# An antibody Fv against the strands of a TOBE domain

This site on a TOBE domain-containing protein from Carnobacteriaceae mixes valines and aromatic rings with acidic side chains and a lysine. A binder has to cover the nonpolar surface while compensating any charged group it takes out of water. All structures and binding outcomes here are computed, not measured.

Target: QEVYDYPANTFVGGFIGSPAMNFFDVTLDGRHITNGNGLTIEIPEGKLKTLREKGYGDNSKLTFGIRPEDIHSESIALSTYPGSIVNAKVVVSELLGAETMLYSQVGDFEFIARVDARDYHRPGEEIQLAFNMSKSHFFDPETTEVIR

Starting Fv: VH: DVQLQESGPSLVKPSQTLSLTCSVTGDSRTSLFWSWIRKFPGNRLEYMGYVFGFGGTYYNPSLKSRISITRDTSKNQYYLDLNSVTTEDTATYYCANTLRGYWGQGTLVTVSA VL: DIVLTQSPATLSVTPGNSVSLSCRASQSISNALHWYQQKSHESPRLLIKYATTLNSGIPSRFSGSGSGTDFTLSINSVETEDFGMYFCQQSNGAQWTFGGGTKLEIK

Structure prediction before any mutation:
Amino acid sequence: QEVYDYPANTFVGGFIGSPAMNFFDVTLDGRHITNGNGLTIEIPEGKLKTLREKGYGDNSKLTFGIRPEDIHSESIALSTYPGSIVNAKVVVSELLGAETMLYSQVGDFEFIARVDARDYHRPGEEIQLAFNMSKSHFFDPETTEVIR
Amino acid sequence: DVQLQESGPSLVKPSQTLSLTCSVTGDSRTSLFWSWIRKFPGNRLEYMGYVFGFGGTYYNPSLKSRISITRDTSKNQYYLDLNSVTTEDTATYYCANTLRGYWGQGTLVTVSA
Amino acid sequence: DIVLTQSPATLSVTPGNSVSLSCRASQSISNALHWYQQKSHESPRLLIKYATTLNSGIPSRFSGSGSGTDFTLSINSVETEDFGMYFCQQSNGAQWTFGGGTKLEIK
Repeated sequence: QEVYDYPANTFVGGFIGSPAMNFFDVTLDGRHITNGNGLTIEIPEGKLKTLREKGYGDNSKLTFGIRPEDIHSESIALSTYPGSIVNAKVVVSELLGAETMLYSQVGDFEFIARVDARDYHRPGEEIQLAFNMSKSHFFDPETTEVIR
Repeated sequence: DVQLQESGPSLVKPSQTLSLTCSVTGDSRTSLFWSWIRKFPGNRLEYMGYVFGFGGTYYNPSLKSRISITRDTSKNQYYLDLNSVTTEDTATYYCANTLRGYWGQGTLVTVSA
Repeated sequence: DIVLTQSPATLSVTPGNSVSLSCRASQSISNALHWYQQKSHESPRLLIKYATTLNSGIPSRFSGSGSGTDFTLSINSVETEDFGMYFCQQSNGAQWTFGGGTKLEIK
């Protein structure tokens, strides 16, 4: 559980989980991370403070990680995380029992959201997805080590 | 930078299985879709299919009974098997991630006796 | 099956002039239409994503428009390196398909 929730680097984050953690190449800009191409997400104040204390400021390159189960499509999540809503195109949906895997794209980035089977979306749909940033992870893109 | 390279035979006899390998290098952890496309003489492109996720696949219905696309994530490779080939399967075969615009160089496969 | 019909099959143009290439889908594909260029002995090169978005590194003389069933690739002031084949490709739904292509050649 600790390794799953607190991976020390991108290799551990990418290795543990089925499916594995999503990774995004982003830039820090004020209170947001952005990829310059459709992904802009507000960072929780505590995580932003940590990033700045470790020497990461405006225009710093970061690897942002978030697990598929921490990306949500239901309306309550959209209202709960209004600063971290991403507009994405669904490329493929897989229904796996009680869950649906939404293989989605934002800009050049491909990612997976693991949502309830009731939140199935057809390939080709554009949808809003809420990222639970309390579960976000940030890594140095050169060393791959987590920033915390 | 992601790089893709096809490998396999350049000559296959009719009725045999055509087997190709795509080797991926670079930052492939952000790519989830891996495709095979072929180009026939006369410049026609055919989307053959793709593999995604933990082995989910989509195959062109015209090939569905003959095609298999698989992957080996530990080797960063994915594969095309096309059974029961005929001379009409002569084409240049590409591996690609078309959503991101990454393509291999292509490999010409000739099917002849 | 979603069929993509490209027209014209061949388009002859003098360098410096502008052209438009058409791709029509047999049913609505929203904006899930992409444009590729393929020159002789080269791999396809992604030009336009999702009908209108210029891919990184592609010259601004290329542009895309349309949605639903009718899509256009425009090339302002064609250059000699632009001659070759142009293909549209759709990704709406699970079955992804290519159009038949348009050959752009020197007049």

The prefixes H: and L: mark the binder's heavy and light chains, and target residues have none. Numbering is sequential along each chain.

Initially, H:F33, H:Y50, H:F52 and L:W96 cover the patch formed by V91, V92 and Y103. H:L32 lies along E110, F111 and I112, CDR-H3 gathers around E110, and L:Y50 rests on K89 and Q105.

## The heavy-chain loops around V92 and Y103

Once H:T30->L + H:F33->M + H:Y50->I is introduced, the predicted interaction weakens sharply. The step removes two rings from the nonpolar patch, while H:T30 only grazes the target. Aliphatic replacements may fit poorly, but the variant cannot be placed reliably enough to tell.

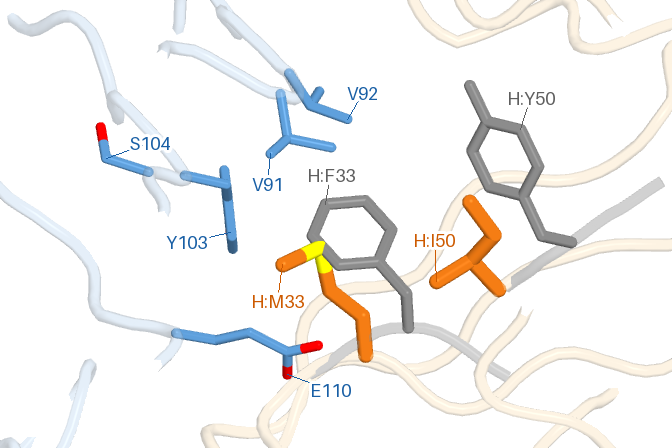
H:F33->M and H:Y50->I near V91, V92 and Y103, with old side chains gray, new ones orange and target residues blue. Throughout, dashed lines are the polar contacts of just the one model drawn; the text follows the consensus of the predictions, so the two can differ.

Put simply, H:F52->H + L:N31->D is predicted to make the binder stick far less tightly. H:F52 lies against V92, E94 and Y103, whereas L:N31 hardly reaches K89 and E126. A smaller, more polar histidine could cover the patch less well, though no dependable pose emerges.

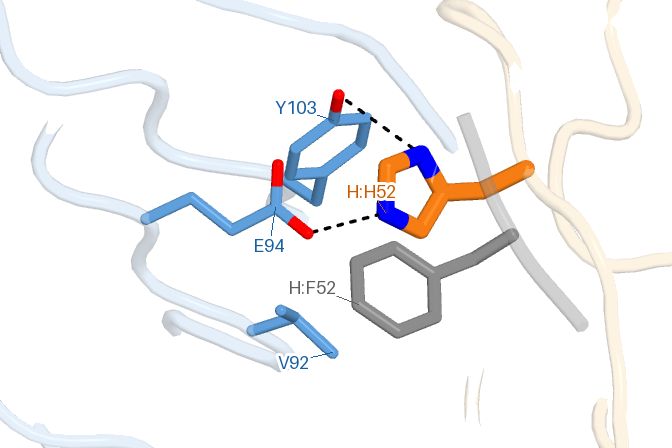
H:F52->H beside V92, E94 and Y103.

The computed consequence of H:F52->G + H:G53->Y is weakened binding. Glycine gives up V92 and Y103, and the new tyrosine meets P19 instead. A ring one position along apparently does not replace the original, although the salt bridge from L:K49 to D108 is also lost.

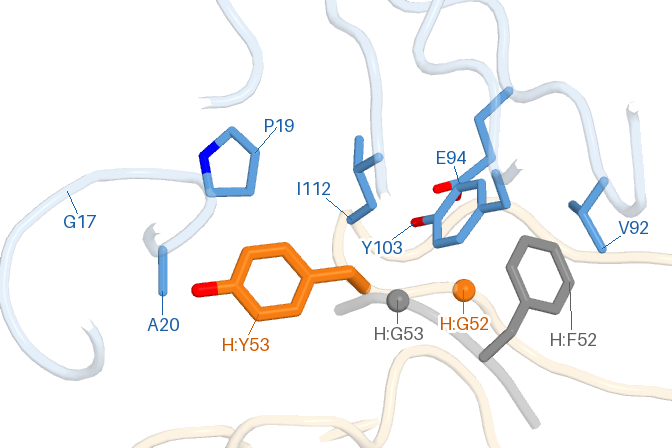
H:F52->G and H:G53->Y with P19, V92, E94 and Y103.

Variant H:Y50->R + L:N31->D is modelled as strongly affinity-lowering. Arginine brings a charge to a position that packs against V92, where burial would probably be costly. Without a trustworthy structure, the effects of the two edits remain unresolved.

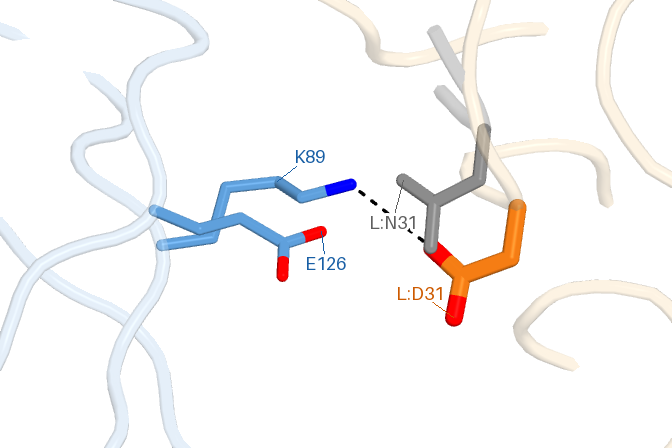
L:N31->D near K89 and E126.

H:R29->W + H:L99->Y likely gives a looser binder than the parent sequence, according to the prediction. Tryptophan keeps F23 and adds F11 and G14. Tyrosine keeps E110, adds Q105, D108 and F109, and hydrogen-bonds to the G107 backbone. These richer contacts do not explain the loss.

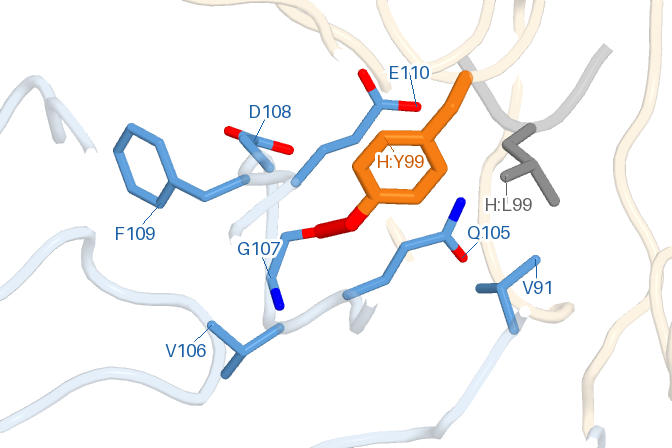
H:L99->Y beside the stretch from Q105 to E110.

With H:R29->N + H:L32->M + H:F54->V, the Fv is expected to bind much worse. The original residues cover F23, the E110 strand and the S18–P19 loop, respectively. Disturbing all three may remove too much support, but the new arrangement is uncertain.

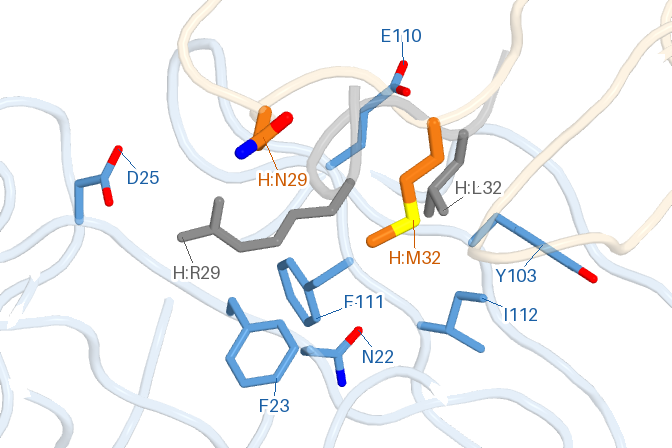
H:L32->M and H:R29->N with F23, E110, F111 and I112.

Once H:T30->N + H:F52->Y is introduced, the predicted interaction strengthens, and this becomes the parent sequence. H:Y52 retains V92 and Y103 and adds a hydrogen bond to the S93 backbone, while H:N30, like the threonine, makes only glancing contact. Keeping the ring while adding a hydroxyl plausibly helps, though neither edit is tested alone.

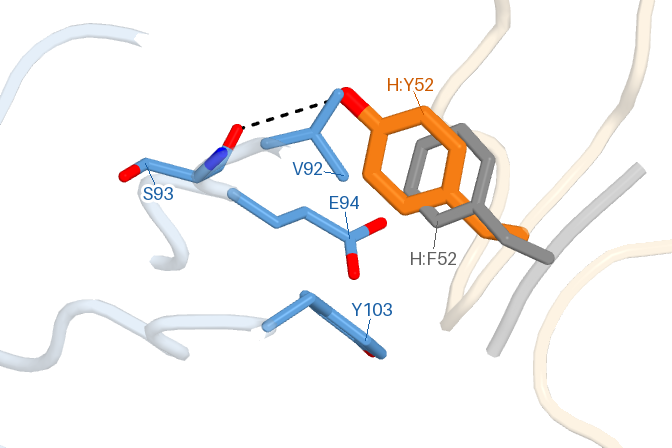
H:F52->Y with V92, S93, E94 and Y103.

## The light chain and the K89 side

Put simply, H:F33->L + L:Y50->F + L:N92->Q makes the modelled grip far looser. Leucine scarcely reaches the patch that H:F33 covers. In the current parent, L:Y50 hydrogen-bonds to E110 and L:N92 to K89, and both bonds disappear as the binder shifts. Lost packing and lost polar pairing could each contribute.

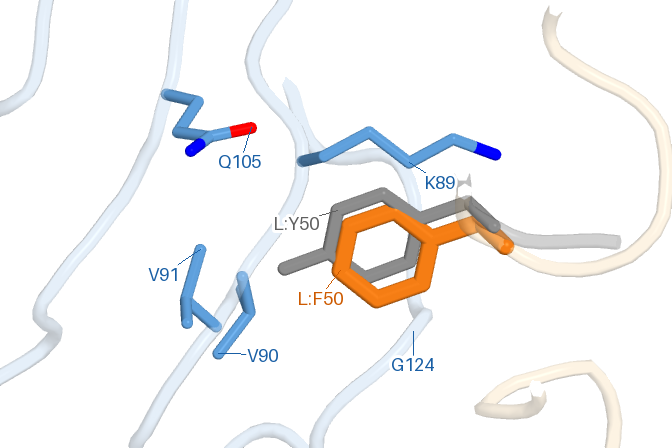
L:Y50->F near K89, Q105 and G124, with the old binder overlaid on the new pose.

The predicted consequence of H:R100->L + L:Y50->L is greatly weakened binding. E110 loses both the arginine's salt bridge and the tyrosine's hydrogen bond. In the altered pose, H:L100 lies against D108 and E110, and L:L50 against K89. Leucine cannot compensate those charges, which may account for the penalty.

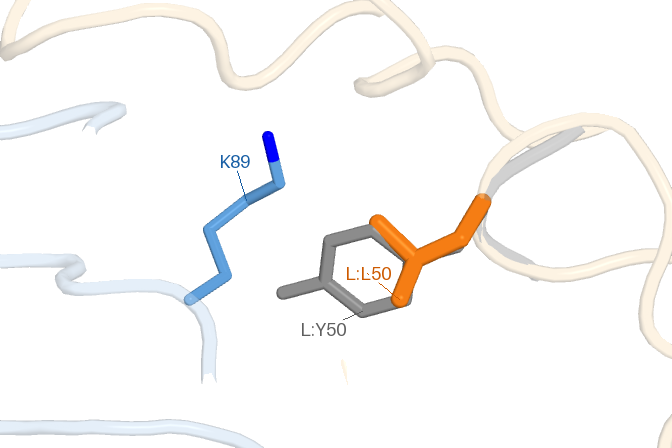
L:Y50->L beside K89, with the old binder overlaid on the new pose.

Variant H:Y58->K + L:N31->D + L:N92->Y is computed to be affinity-enhancing, and all three edits carry forward. L:D31 trades a hydrogen bond to Q105 for a salt bridge with K89, while L:Y92 gives up the asparagine's bond to that lysine. Neither H:Y58 nor H:K58 makes steady contact.

The binder also repositions, pairing H:R29 with D25. The new charge pairs are a reasonable explanation, but L:N31->D also appears in two losing steps, so it does not guarantee a gain.

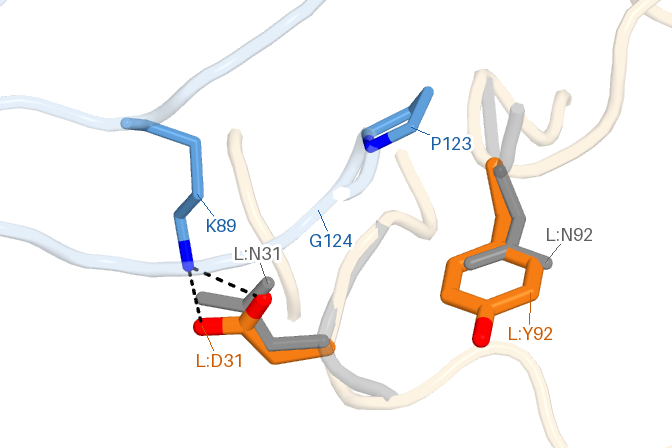
L:N31->D and L:N92->Y with K89, P123 and G124, the old binder overlaid on the new pose.

H:N30->S + H:Y52->F + L:S91->N is predicted to give a looser binder than the parent sequence. H:N30 now hydrogen-bonds to the F23 backbone and pairs its own backbone with that of E110, whereas serine keeps only the packing against F109. H:F52 touches the same residues as the tyrosine, and L:N91 just brushes V91. The lost hydrogen bonds are therefore the most visible candidate.

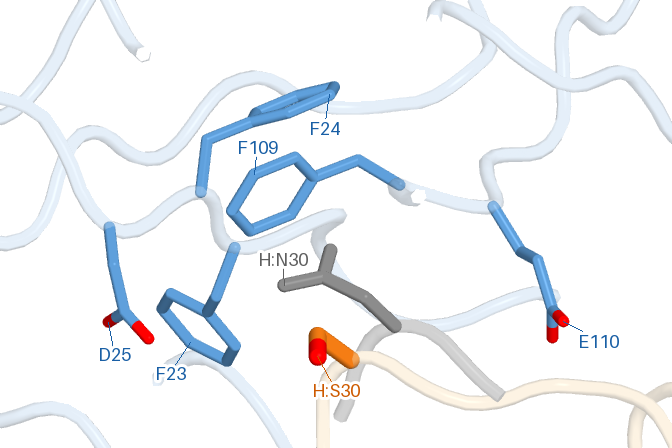
H:N30->S with F23, F109 and E110.

With L:A32->S + L:S91->N, the Fv is expected to bind better, and both edits join the parent sequence. Neither original residue contacts the target consistently, and the replacements only skim G124 and V91, respectively. Packing against E110 passes from H:F33 to H:L99. These small changes do not clearly explain the gain, and L:S91->N also belongs to the preceding, weaker variant.

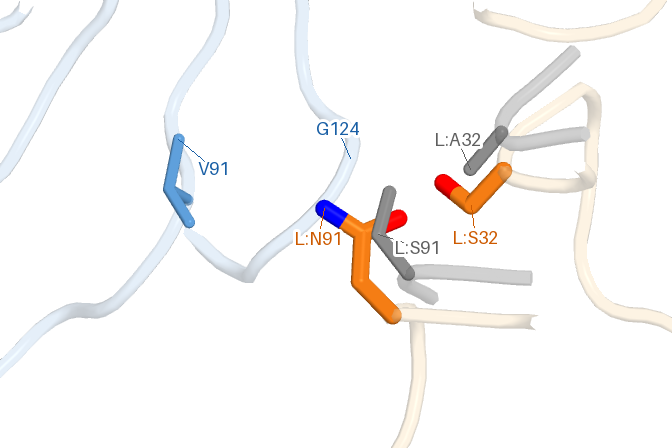
L:A32->S and L:S91->N near G124 and V91.

## The E110 strand and its flanks

Once H:R29->I + H:N30->I is introduced, the modelled interaction weakens severely, leaving no reliable pose. Isoleucine's side chain can reproduce neither the salt bridge to D25 nor the hydrogen bond to the F23 backbone, suggesting that this flank needs polar partners.

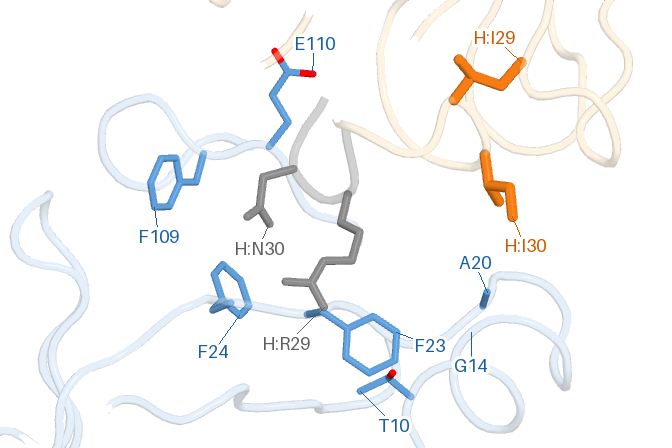
H:R29->I and H:N30->I near F23, F109 and E110, with the variant overlaid on the earlier pose.

Put simply, H:F54->P + L:Y50->F is predicted to make the binder stick much less tightly. Proline abandons P19 and A20. L:F50 still lies against K89 and Q105 but lacks the hydroxyl that bonds to Q105. The binder moves, and although L:N91 picks up Q105, H:N30 loses its bond to F23. Either edit could drive this rearrangement.

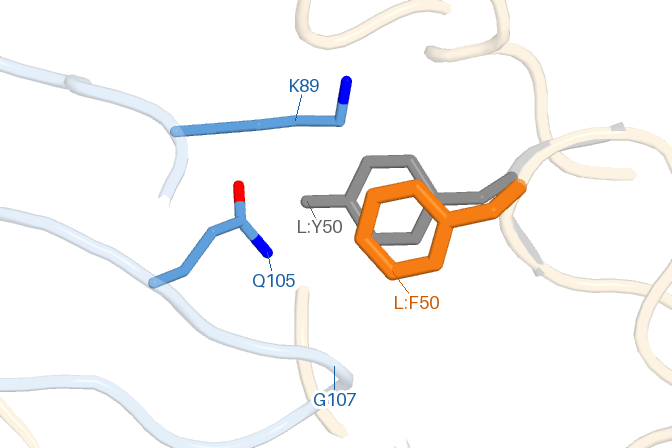
L:Y50->F with K89, Q105 and G107, the old binder overlaid on the new pose.

The computed consequence of H:L32->F + H:G53->T is much weaker binding. Phenylalanine keeps the leucine's contacts, and threonine presses against Y103, which glycine only grazes. However, H:N30 loses its F109 packing and its backbone bond to E110. The extra bulk may lever CDR-H1 partly off the strand.

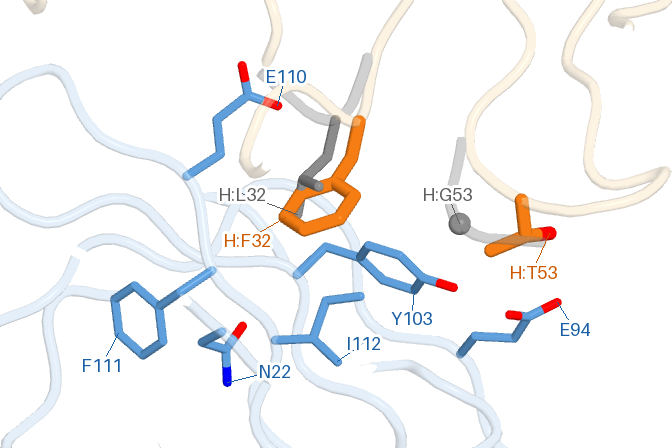
H:L32->F and H:G53->T with Y103, E110, F111 and I112.

Variant H:N30->D + L:D31->G + L:Y50->F is modelled as strongly affinity-lowering. H:D30 loses the bonds to F23 and E110, glycine removes the K89 salt bridge, and phenylalanine drops the bond to Q105. The pose changes and H:R29 releases D25. The loss probably reflects polar contacts failing on both flanks together.

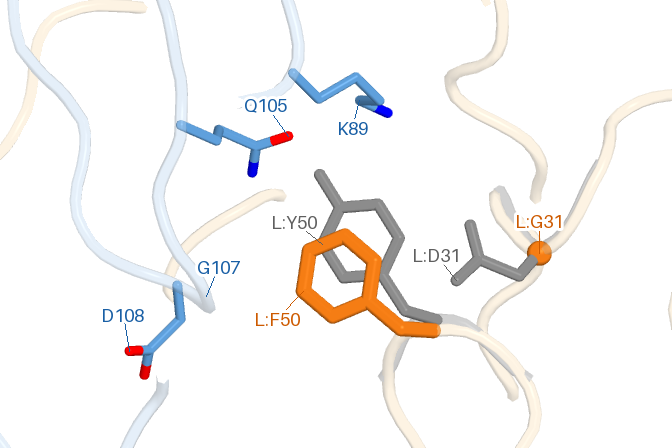
L:Y50->F and L:D31->G near K89, Q105 and G107, with the old binder overlaid on the new pose.

## The whole interface

The best design carries H:T30->N + H:F52->Y + H:Y58->K + L:N31->D + L:A32->S + L:S91->N + L:N92->Y. It is predicted to bind far better than the start, with a confidently modelled interface.

Final Fv: VH: DVQLQESGPSLVKPSQTLSLTCSVTGDSRNSLFWSWIRKFPGNRLEYMGYVYGFGGTKYNPSLKSRISITRDTSKNQYYLDLNSVTTEDTATYYCANTLRGYWGQGTLVTVSA VL: DIVLTQSPATLSVTPGNSVSLSCRASQSISDSLHWYQQKSHESPRLLIKYATTLNSGIPSRFSGSGSGTDFTLSINSVETEDFGMYFCQQNYGAQWTFGGGTKLEIK

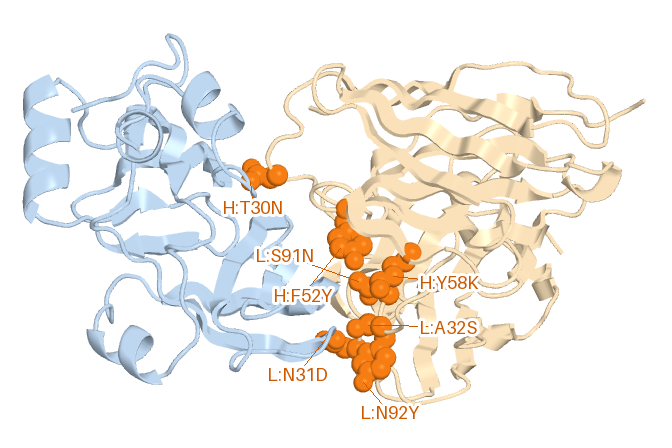
The final complex, with the target pale blue, the binder pale orange and side chains that differ from the start as orange spheres.

Because every step combines edits, preferences at single positions are inferences. The predictions favor aromatic cover over V91, V92 and Y103, supplied by H:F33, L:W96 and H:Y52, which also hydrogen-bonds to E94 in the final model. H:F54 covers P19 and A20. Along the E110 strand, they favor backbone pairing from H:N30 and H:L32, with H:N97 and H:R100 offering polar partners to E110 and D108.

On the flanks, they favor complementary charges (H:R29 with D25, L:D31 with K89, L:K49 with D108) and the hydrogen-bonding ring of L:Y50 beside Q105. They disfavor stripping out the central rings, replacing polar partners with hydrocarbon, and adding bulk around H:L32 and H:G53. Extra contacts alone do not ensure better predicted binding.